# A nanobody against a LytTR-family protein from Lactiplantibacillus pentosus

The site on this LytTR family DNA-binding domain-containing protein poses a problem of mixed chemistry. Its strands expose isoleucine, leucine, methionine and proline side chains, with lysines and a histidine among them. A binder has to cover the greasy surface while accommodating the charged and polar groups.

Target sequence: MLYIDQFQTAHPTIIPLKTSEQLMMVKTADIIMADVQQGQLLVYTTAHLIQSKEPLSHLRQRLANLDFVQVSKHAFLNLNHLLSLSDSFSGNMTAVLTNQIKTEVSRKYVKTLMKSLGI

Starting nanobody (VHH): EVQLVESGGGLVQPGGSLRLSCAASGGTISSSIMGWFRQAPGKEREFVAAIDLSDGDTAYADSVKGRFTISADNSKNTAYLQMNSLKPEDTAVYYCAKQDSSLRLDWGQGTLVTVSS

Predicted complex (target, then binder):
């Protein structure tokens, strides 16, 4: 059993997300970033903004084997949607993502992000 | 408006197999994401498997990996769930779901699977 799982990719390509109204199936490749705003988890996809009920950390764990990197206490982004990084105030960086979405990379997370990019 | 009708549920012994079908009418399944969910008594509805018919990508809940296989036949407008090596904990009502580009799910009425000796 274990060797079969190791020979097949265990990465989820489609995951369920729960909102207050319904369940959804979301392609993980379409997820650009997730961000907690005012106590609510916002999942930005290529076509939709989804209000998910689960905590950021829980969603991050479900995506742990994929190219998602935490960039602040309240956000993670998909490296496959990262278009540019530039310096920002006080050692922070600004990440520009698909659909002109922007998020701040907090100073404490910059090194981790750079390592994920192979820099 | 899409209508989904599940079939193939029933009573089966542990270790047995069942094949569920989800026939769609009122719209095509091509280019949709088709999914199977299940709900045991007193539990929340949980994800089982999905297939994206635009590219053939599949996904499975960890509890069913290696035992269940999702597939579809576009010519019959039907999705399938082959369930092998069934366990008592697989007992649930199984629901088919179809997702359009708005991420809204259309649900079938469900088919009961009971795994018991």
């Amino acid at each position: 059993m274990l060797y079969i799982d190791q020979f097949q990719t265990a990465h989820p390509t489609i995951i369920p997300l729960k909102t207050s109204e319904q369940l959804m199936m979301v392609k993980t490749a379409d997820i650009i970033m997730a961000d907690v705003q005012q106590g609510q988890l916002l999942v930005y996809t290529t076509a939709h903004l989804i209000q998910s009920k689960e905590p950021l950390s829980h969603l991050r764990q479900r995506l742990a084997n994929l190219d998602f990197v935490q960039v602040s206490k309240h956000a993670f982004l998909n490296l496959n949607h990262l278009l540019s990084l530039s310096d920002s105030f006080s050692g922070n960086m600004t990440a520009v993502l698909t659909n002109q979405i922007k998020t701040e990379v907090s100073r404490k997370y910059v090194k981790t992000l750079m390592k994920s990019l192979g820099i | 408006e899409v209508q989904l009708v599940e079939s193939g549920g029933g009573l089966v012994q542990p270790g047995g197999s069942l094949r569920l079908s989800c026939a769609a009418s009122g719209g095509t399944i091509s280019s949709s994401i088709m999914g199977w969910f299940r709900q045991a008594p007193g539990k929340e509805r949980e994800f089982v498997a999905a297939i994206d018919l635009s590219d053939g990508d599949t996904a499975y809940a960890d509890s069913v990996k290696g035992r269940f296989t999702i597939s579809a036949d576009n010519s019959k407008n039907t999705a399938y769930l082959q369930m092998n090596s069934l366990k008592p904990e697989d007992t649930a009502v199984y629901y088919c779901a179809k997702q359009d580009s708005s991420l809204r799910l259309d649900w079938g009425q469900g088919t009961l699977v009971t795994v018991s000796s």

Residues are numbered sequentially along each chain, not by an antibody scheme. All structures here are computed, and so is every verdict on whether a mutation strengthens, weakens or maintains binding.

In the starting model, the binder's framework residues Phe37, Phe47 and Trp107 cover target Pro16, Leu23 and Met25, while its Glu44 pairs with target Lys18. CDR1 reaches target Met25 and Lys27, CDR2 faces Thr13, Ile14 and Lys27, and CDR3 runs along Leu23, Met24, Met25, His48 and Ile50. Each variant is made from and compared with the reference, the best design so far, which is initially the starting nanobody.

## 1. Asp55→Glu

Binder Asp55, in CDR2, forms a salt bridge with target Lys27. Lengthening it to glutamate leaves the ranking about the same, and the reference stays. Glu55 still pairs with the lysine, although binder Asp57 no longer does. The long, flexible lysine can probably meet a carboxylate at either reach.

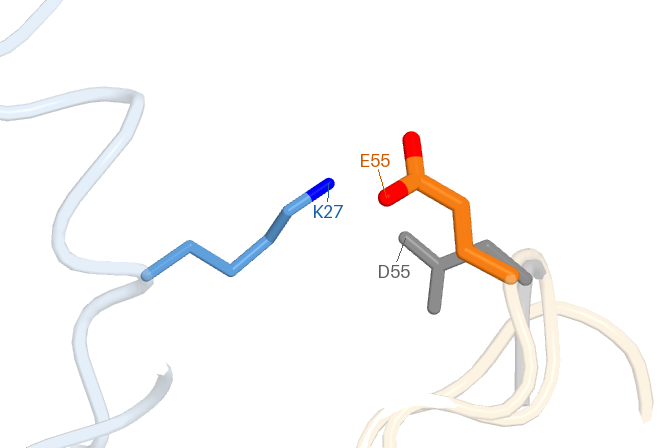
Asp55→Glu beside target Lys27, with the old side chain gray, the new one orange and target residues blue, as in all close-ups. These views use one predicted model apiece and draw its polar contacts as dashes; some don't hold up in repeat predictions, and the text doesn't count them.

## 2. Ser31→Asn, Gln99→Val, Leu103→Phe

Binder Ser31, in CDR1, has no stable target contact. In CDR3, Gln99 lies against target Met25 and hydrogen-bonds to its backbone, while Leu103 rests on target Met24, His48 and Ile50. The variant ranks far lower and is dropped.

No reliable complex emerges. Valine cannot supply the glutamine's side-chain hydrogen bond, and phenylalanine may be too bulky for the leucine's place, but the individual effects cannot be separated.

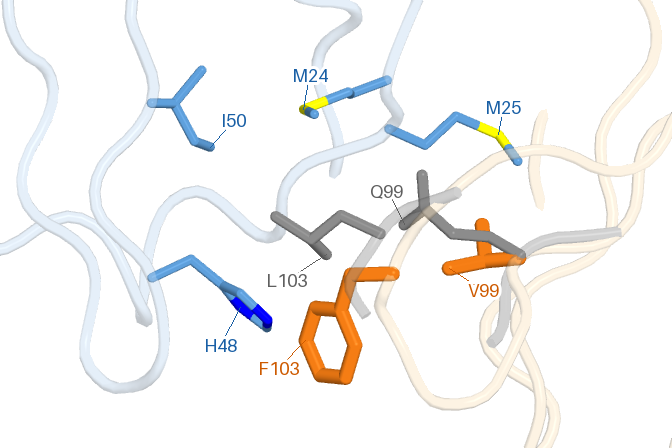
Leu103→Phe and Gln99→Val, overlaid on the reference pose, with target Met24, Met25, His48 and Ile50.

## 3. Asp57→His

In CDR2, binder Asp57 touches target Thr13 and forms a salt bridge with Lys27. Histidine here is predicted to impair binding severely, so the aspartate stays. The model finds no dependable placement for the binder. One possibility is that the rigid, polar ring fits poorly and offers nothing in exchange for the lost charge.

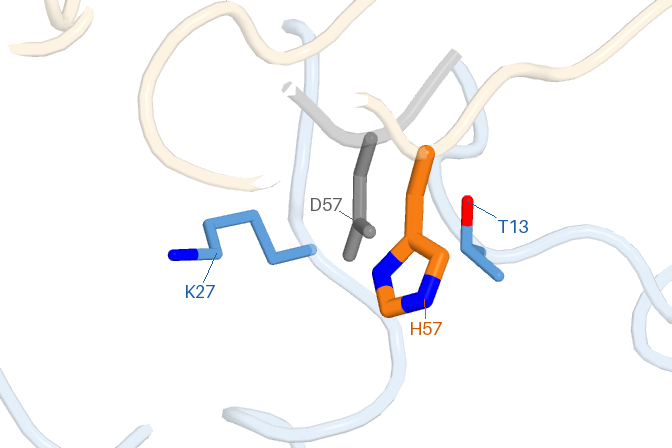
Asp57→His with target Thr13 and Lys27.

## 4. Ser102→Gly

Binder Ser102, in CDR3, only grazes target His48. Removing its side chain has an essentially neutral predicted effect, and the reference is unchanged. Gly102 makes no persistent contact, and neighboring Leu103 loses touch with target Ile50. The serine side chain appears to contribute little.

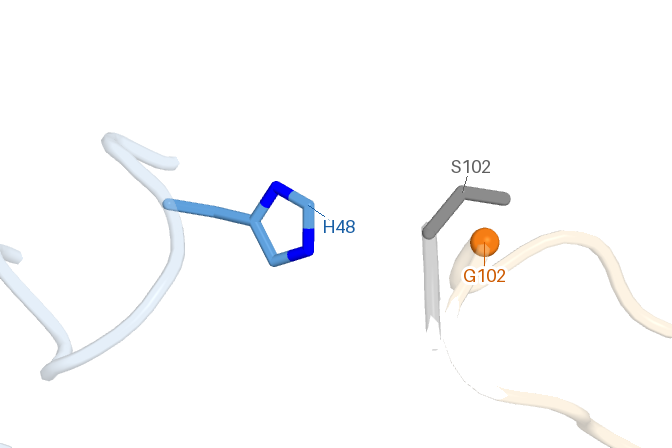
Ser102→Gly near target His48.

## 5. Ala50→Ser

The methyl group of binder Ala50, in CDR2, sits against target Ile14. The serine variant ranks much worse and is set aside. Its binding mode is uncertain, but the added hydroxyl is a plausible liability: against an isoleucine it would take up room and shed water without finding a hydrogen-bond partner.

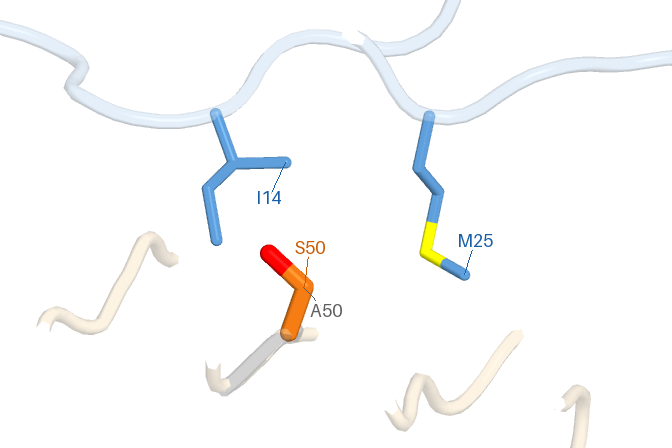
Ala50→Ser, superposed on the reference pose, with target Ile14 and Met25.

## 6. Ser102→Tyr

Binder Ser102, with its marginal contact to target His48, now becomes a large aromatic residue. The ranking hardly moves, and serine is retained. Tyr102 also just brushes the histidine. Since glycine and tyrosine are both tolerated, this side chain probably points mostly into solvent.

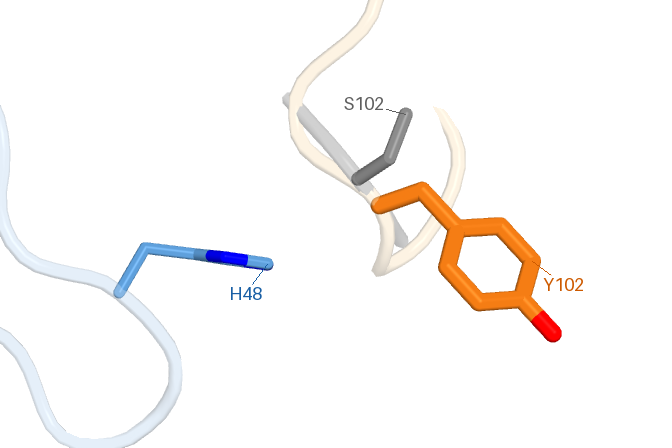
Ser102→Tyr near target His48.

## 7. Asp57→Asn

Asparagine keeps the shape of binder Asp57, which contacts target Thr13 and Lys27, but removes its charge. The predicted effect is negative, and the mutation is not kept. Asn57 only skims target Thr13 and Ile14, and binder Asp55 also loses its salt bridge to Lys27. The variant seems to give up electrostatic attraction without gaining nonpolar contact in return.

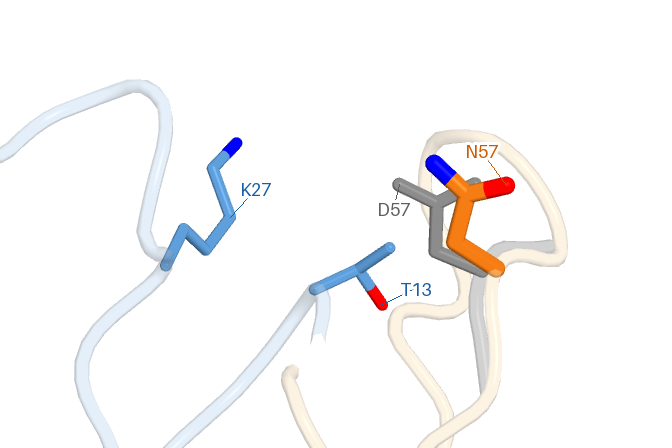
Asp57→Asn with target Thr13 and Lys27.

## 8. Asp52→Asn, Gln99→Glu, Ser102→Phe

Binder Asp52, in CDR2, lies against target Lys27 and forms a salt bridge with it. Gln99 bonds to the backbone of target Met25, and Ser102 grazes His48. Together the mutations are predicted to impair binding greatly, and none is adopted.

The complex cannot be modelled with confidence. Neutralizing Asp52 removes an ion pair, and glutamate at 99 loses the ability to donate a side-chain hydrogen bond. Either could matter, but this variant isolates neither.

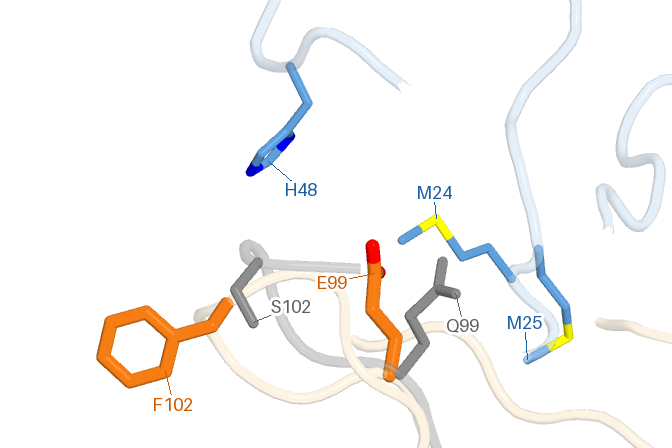
Gln99→Glu and Ser102→Phe, overlaid on the reference pose, with target Met24, Met25 and His48.

## 9. Asp52→Trp

Here binder Asp52, a close partner of target Lys27, is replaced on its own. With tryptophan the design ranks far lower, so the reference stands. No convincing pose is found. The indole cannot reproduce the salt bridge, and its bulk may also crowd this part of the interface.

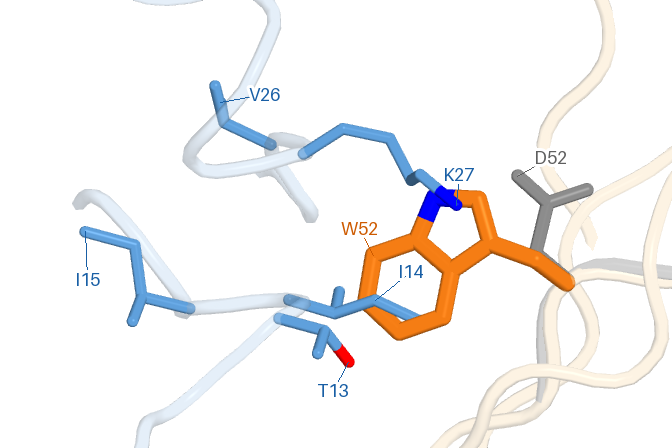
Asp52→Trp, superposed on the reference pose, with target Thr13, Ile14, Ile15, Val26 and Lys27.

## 10. Ser31→Asn

Binder Ser31 makes no lasting contact with the target from its place in CDR1. Changing it alone to asparagine is predicted to improve binding, and this variant becomes the reference.

Asn31 has no steady partner either, and the backbone hydrogen bond from binder Ser101 to target His48 disappears, so the contacts do not explain the gain. The result does suggest that the trouble in variant 2 came from its CDR3 mutations.

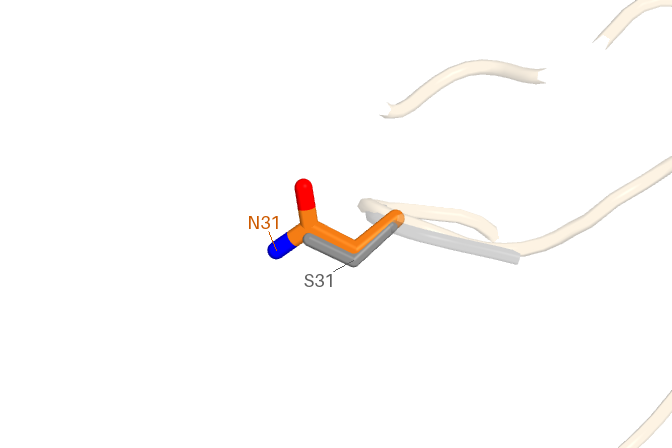
Ser31→Asn, with no target residue close enough to be drawn.

## 11. Asp57→Leu

Binder Asp57, which touches target Thr13 and pairs with Lys27, is exchanged for a nonpolar residue. The variant ranks higher and takes over as the reference, carrying Asn31 and Leu57.

Leu57 spreads across target Pro12, Thr13 and Ile14. The backbone hydrogen bond between binder Ser101 and target His48 returns, while that between binder Thr58 and target Thr13 is lost. The charge at 57 therefore looks dispensable if good hydrophobic packing replaces it, which leucine seems to provide and the polar asparagine and histidine do not. Binder Asp52 and Asp55 remain to pair with the lysine.

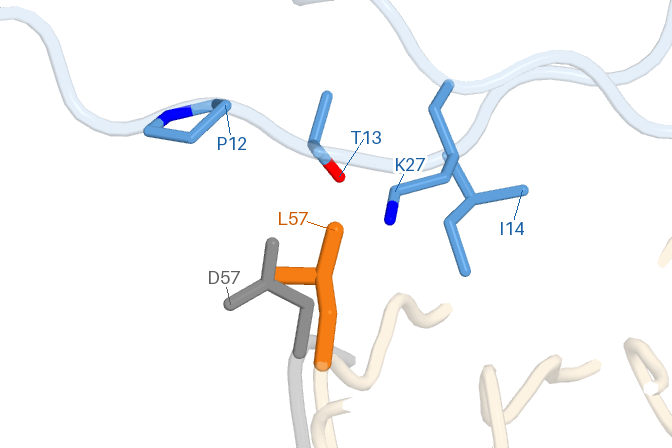
Asp57→Leu with target Pro12, Thr13, Ile14 and Lys27.

## 12. Ile33→Val, Asp55→Glu, Gln99→Leu

Binder Ile33, in CDR1, and Gln99 both lean on target Met25, with Gln99 also bonding to its backbone. Asp55 pairs with target Lys27. The predicted effect is strongly negative, and the reference is kept.

The variant has no well-defined pose. Glu55 was neutral on its own in the starting design, so suspicion falls on the other mutations. Valine would cover less of the methionine, and leucine cannot make the glutamine's hydrogen bond.

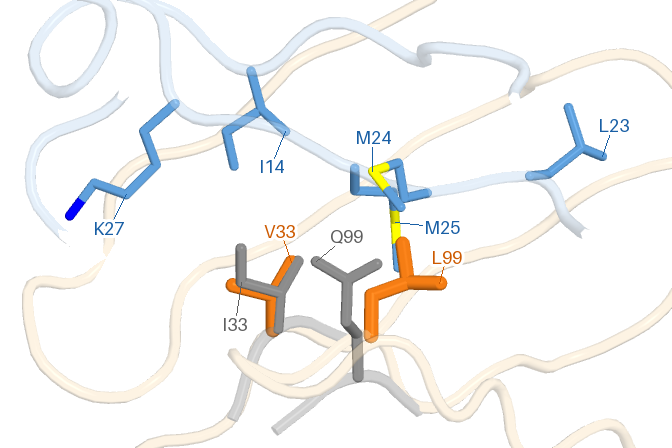
Ile33→Val and Gln99→Leu, overlaid on the reference pose, with target Ile14, Leu23, Met24, Met25 and Lys27.

## 13. Ile51→Phe, Arg104→Asn, Leu105→Ile

Binder Ile51, in CDR2, makes only glancing contact with target Ile14, as does Arg104, in CDR3, with target Gln22. Leu105 sits against target Leu23. This combination ranks better, and all three mutations enter the reference.

Phe51 has no stable target contact, Asn104 still just brushes Gln22, and Ile105 now lies against target Met24. The differently branched side chain at 105 may fit the strand better, and removing an arginine may help near a lysine-bearing surface. The gain, however, can only be assigned to the set.

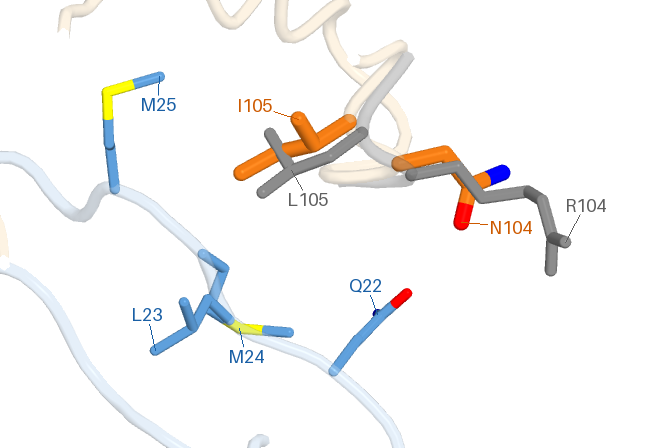
Leu105→Ile and Arg104→Asn with target Gln22, Leu23, Met24 and Met25.

## 14. Leu57→Phe, Ala59→Phe, Leu103→Ile

Binder Leu57 covers target Pro12, Thr13 and Ile14, and nearby Ala59 also touches Ile14. Leu103 rests on target His48 and Ile50. The variant ranks much lower and is discarded.

It yields no trustworthy complex. Two new aromatic rings could overfill the space around Ile14, and isoleucine at 103 branches closer to the backbone than leucine does. Which matters more is unresolved.

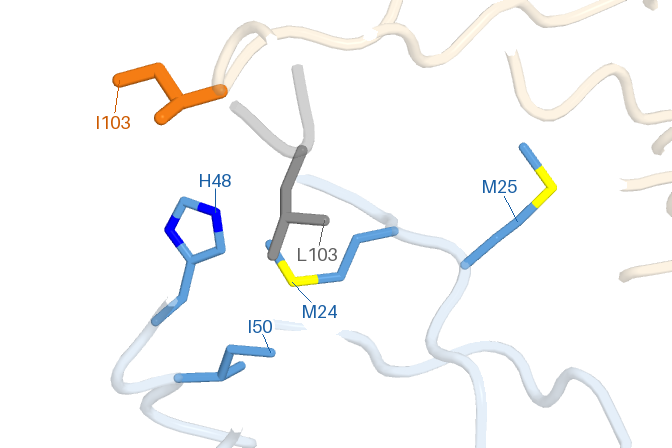
Leu103→Ile, superposed on the reference pose, with target Met24, Met25, His48 and Ile50.

## 15. Ala50→Arg, Leu57→Tyr, Leu103→Val

Binder Ala50 and Leu57 both meet target Ile14, with Leu57 extending to Pro12 and Thr13. Leu103 contacts target His48 and Ile50. These mutations are predicted to impair binding heavily and are not carried forward.

The binder's placement is again uncertain. Arginine puts a long, charged chain where a methyl group sat, tyrosine adds bulk nearby, and valine shortens the reach of CDR3. Any of these might disrupt the fit.

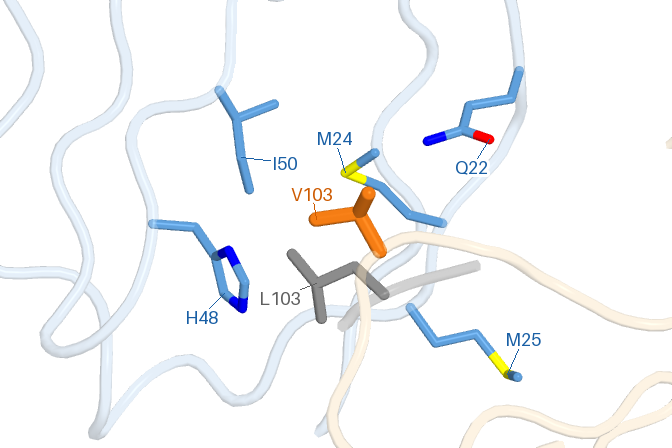
Leu103→Val, overlaid on the reference pose, with target Gln22, Met24, Met25, His48 and Ile50.

## 16. Ala59→Arg, Leu103→Ile, Asn104→Thr

Binder Ala59 touches target Ile14, Leu103 lies on His48 and Ile50, and Asn104 skims Gln22. The variant ranks far worse, leaving the reference in place.

No credible pose is available to inspect. Like variant 14, this one combines a large residue at 59 with isoleucine at 103, so crowding at Ile14 and a poorer CDR3 fit remain equally possible explanations.

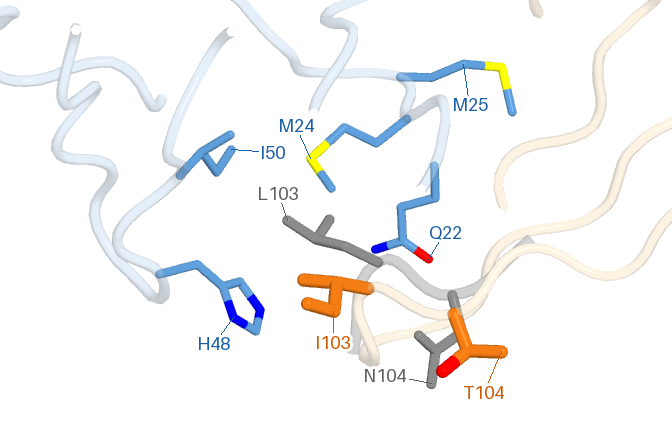
Leu103→Ile and Asn104→Thr, superposed on the reference pose, with target Gln22, Met24, Met25, His48 and Ile50.

## 17. Phe51→Ile, Asp100→Ser, Leu103→Phe

Neither binder Phe51 nor Asp100, in CDR3, contacts the target consistently, whereas Leu103 sits on His48 and Ile50. The predicted effect is sharply negative, and the variant is dropped.

Phe103 ends up grazing target Gln61 and Arg62, Ile51 brushes Leu23, and Ser100 has no steady partner. The binder also loses the contacts of Ile33 with target Lys27 and Arg45 with target Leu23, along with the Ser101 backbone bond to His48. This suggests that the whole binder has shifted. A ring too large for the leucine's place would fit both this result and variant 2, though neither tests it alone.

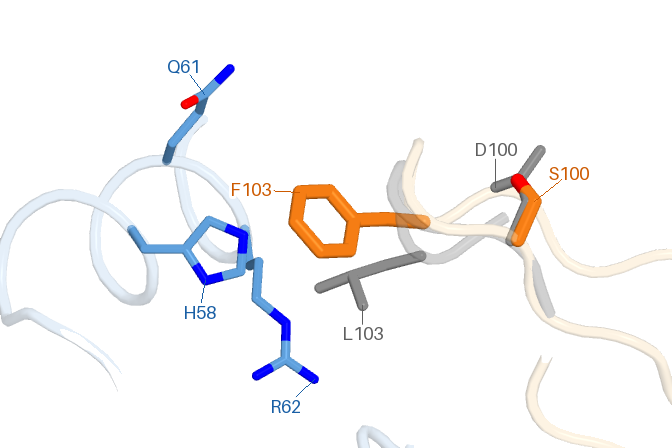
Leu103→Phe and Asp100→Ser, with the old binder laid onto the new pose, near target His58, Gln61 and Arg62.

## 18. Asp52→Ser

Binder Asp52, which lies against target Lys27 in a salt bridge, becomes small and neutral. Serine is predicted to impair binding substantially, so aspartate is retained.

Ser52 and binder Ser54 both hydrogen-bond to the lysine, and binder Thr58 regains its backbone bond to target Thr13. Leu57, however, loses its hold on target Pro12 and Ile14. Neutral hydrogen bonds seem a poor substitute for this ion pair, which may also position CDR2 for hydrophobic packing. The variants with asparagine and tryptophan at 52 agree with that reading.

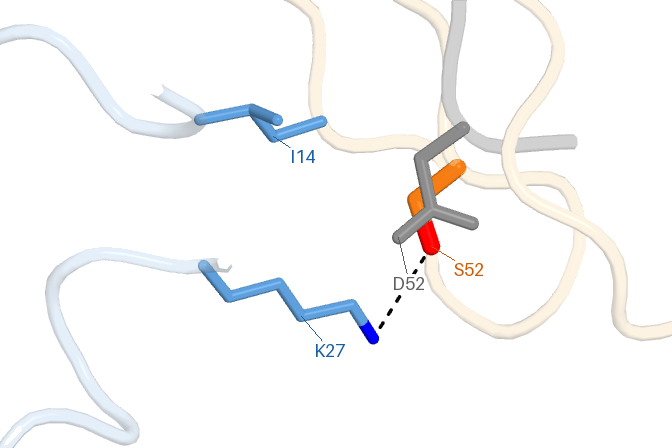
Asp52→Ser with target Ile14 and Lys27.

## 19. Ala50→Val

Valine enlarges binder Ala50, next to target Ile14, while keeping it nonpolar. The variant ranks far lower and is not adopted. The model cannot settle on a complex. Taken with the serine result, this suggests a tight space with room for little more than a methyl group.

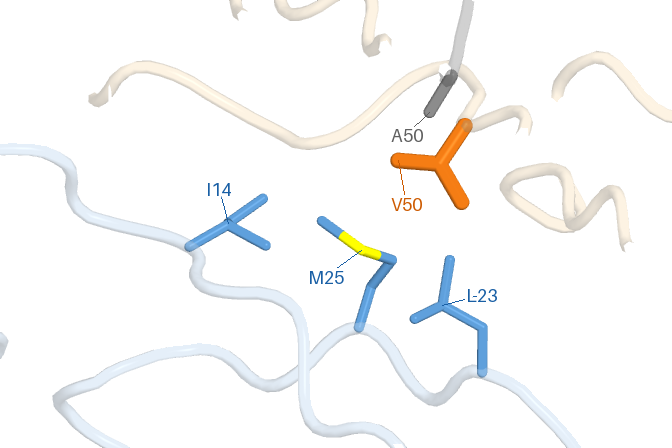
Ala50→Val, overlaid on the reference pose, with target Ile14, Leu23 and Met25.

## What the predictions favor for this target

The best design is variant 13, which carries Ser31→Asn, Ile51→Phe, Asp57→Leu, Arg104→Asn and Leu105→Ile. It ranks far higher than the starting nanobody, and its interface is predicted with confidence.

Final sequence: EVQLVESGGGLVQPGGSLRLSCAASGGTISNSIMGWFRQAPGKEREFVAAFDLSDGLTAYADSVKGRFTISADNSKNTAYLQMNSLKPEDTAVYYCAKQDSSLNIDWGQGTLVTVSS

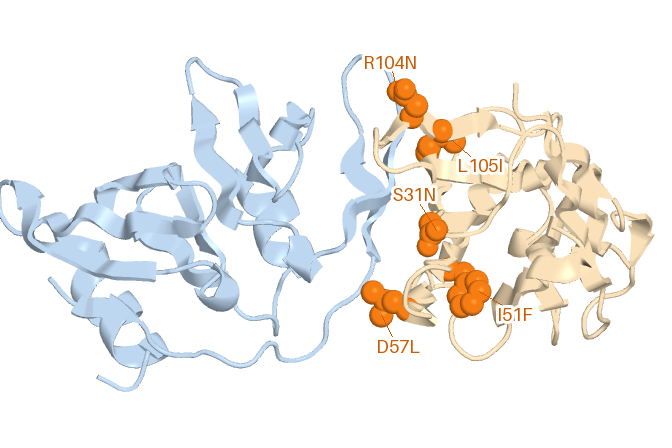
The final complex, with the target pale blue, the binder pale orange and side chains that differ from the start shown as orange spheres.

Around target Pro12, Thr13 and Ile14, the predictions favor closely fitted nonpolar side chains. Binder position 50 prefers alanine to either serine or valine. Position 57 does best with leucine, while asparagine and histidine rank below the original aspartate. Alanine is the safer choice at 59, although larger residues there appear only in combinations.

Target Lys27 calls for negative charge, above all from binder Asp52, and extra neutral hydrogen bonds do not compensate for its loss. Position 55 accepts either aspartate or glutamate.

Along the target strand from Leu23 to Met25, the final model uses binder Ile33, Phe37, Arg45, Ile105 and Trp107 for packing, with Gln99 bonding to the backbone. Binder Leu103 covers target His48 and Ile50, supported by the Ser101 backbone bond. Every variant that replaces Gln99 or Leu103 ranks far lower, so both are worth keeping, though neither is mutated alone. The framework contacts of Phe47 with target Pro16 and Glu44 with target Lys18 persist but are untested.

Position 102 tolerates very different sizes, and asparagine at 31 is favored for reasons the contacts do not reveal. The main things to avoid are crowding target Ile14, neutralizing binder Asp52, and disturbing the CDR3 residues that meet target Met25, His48 and Ile50.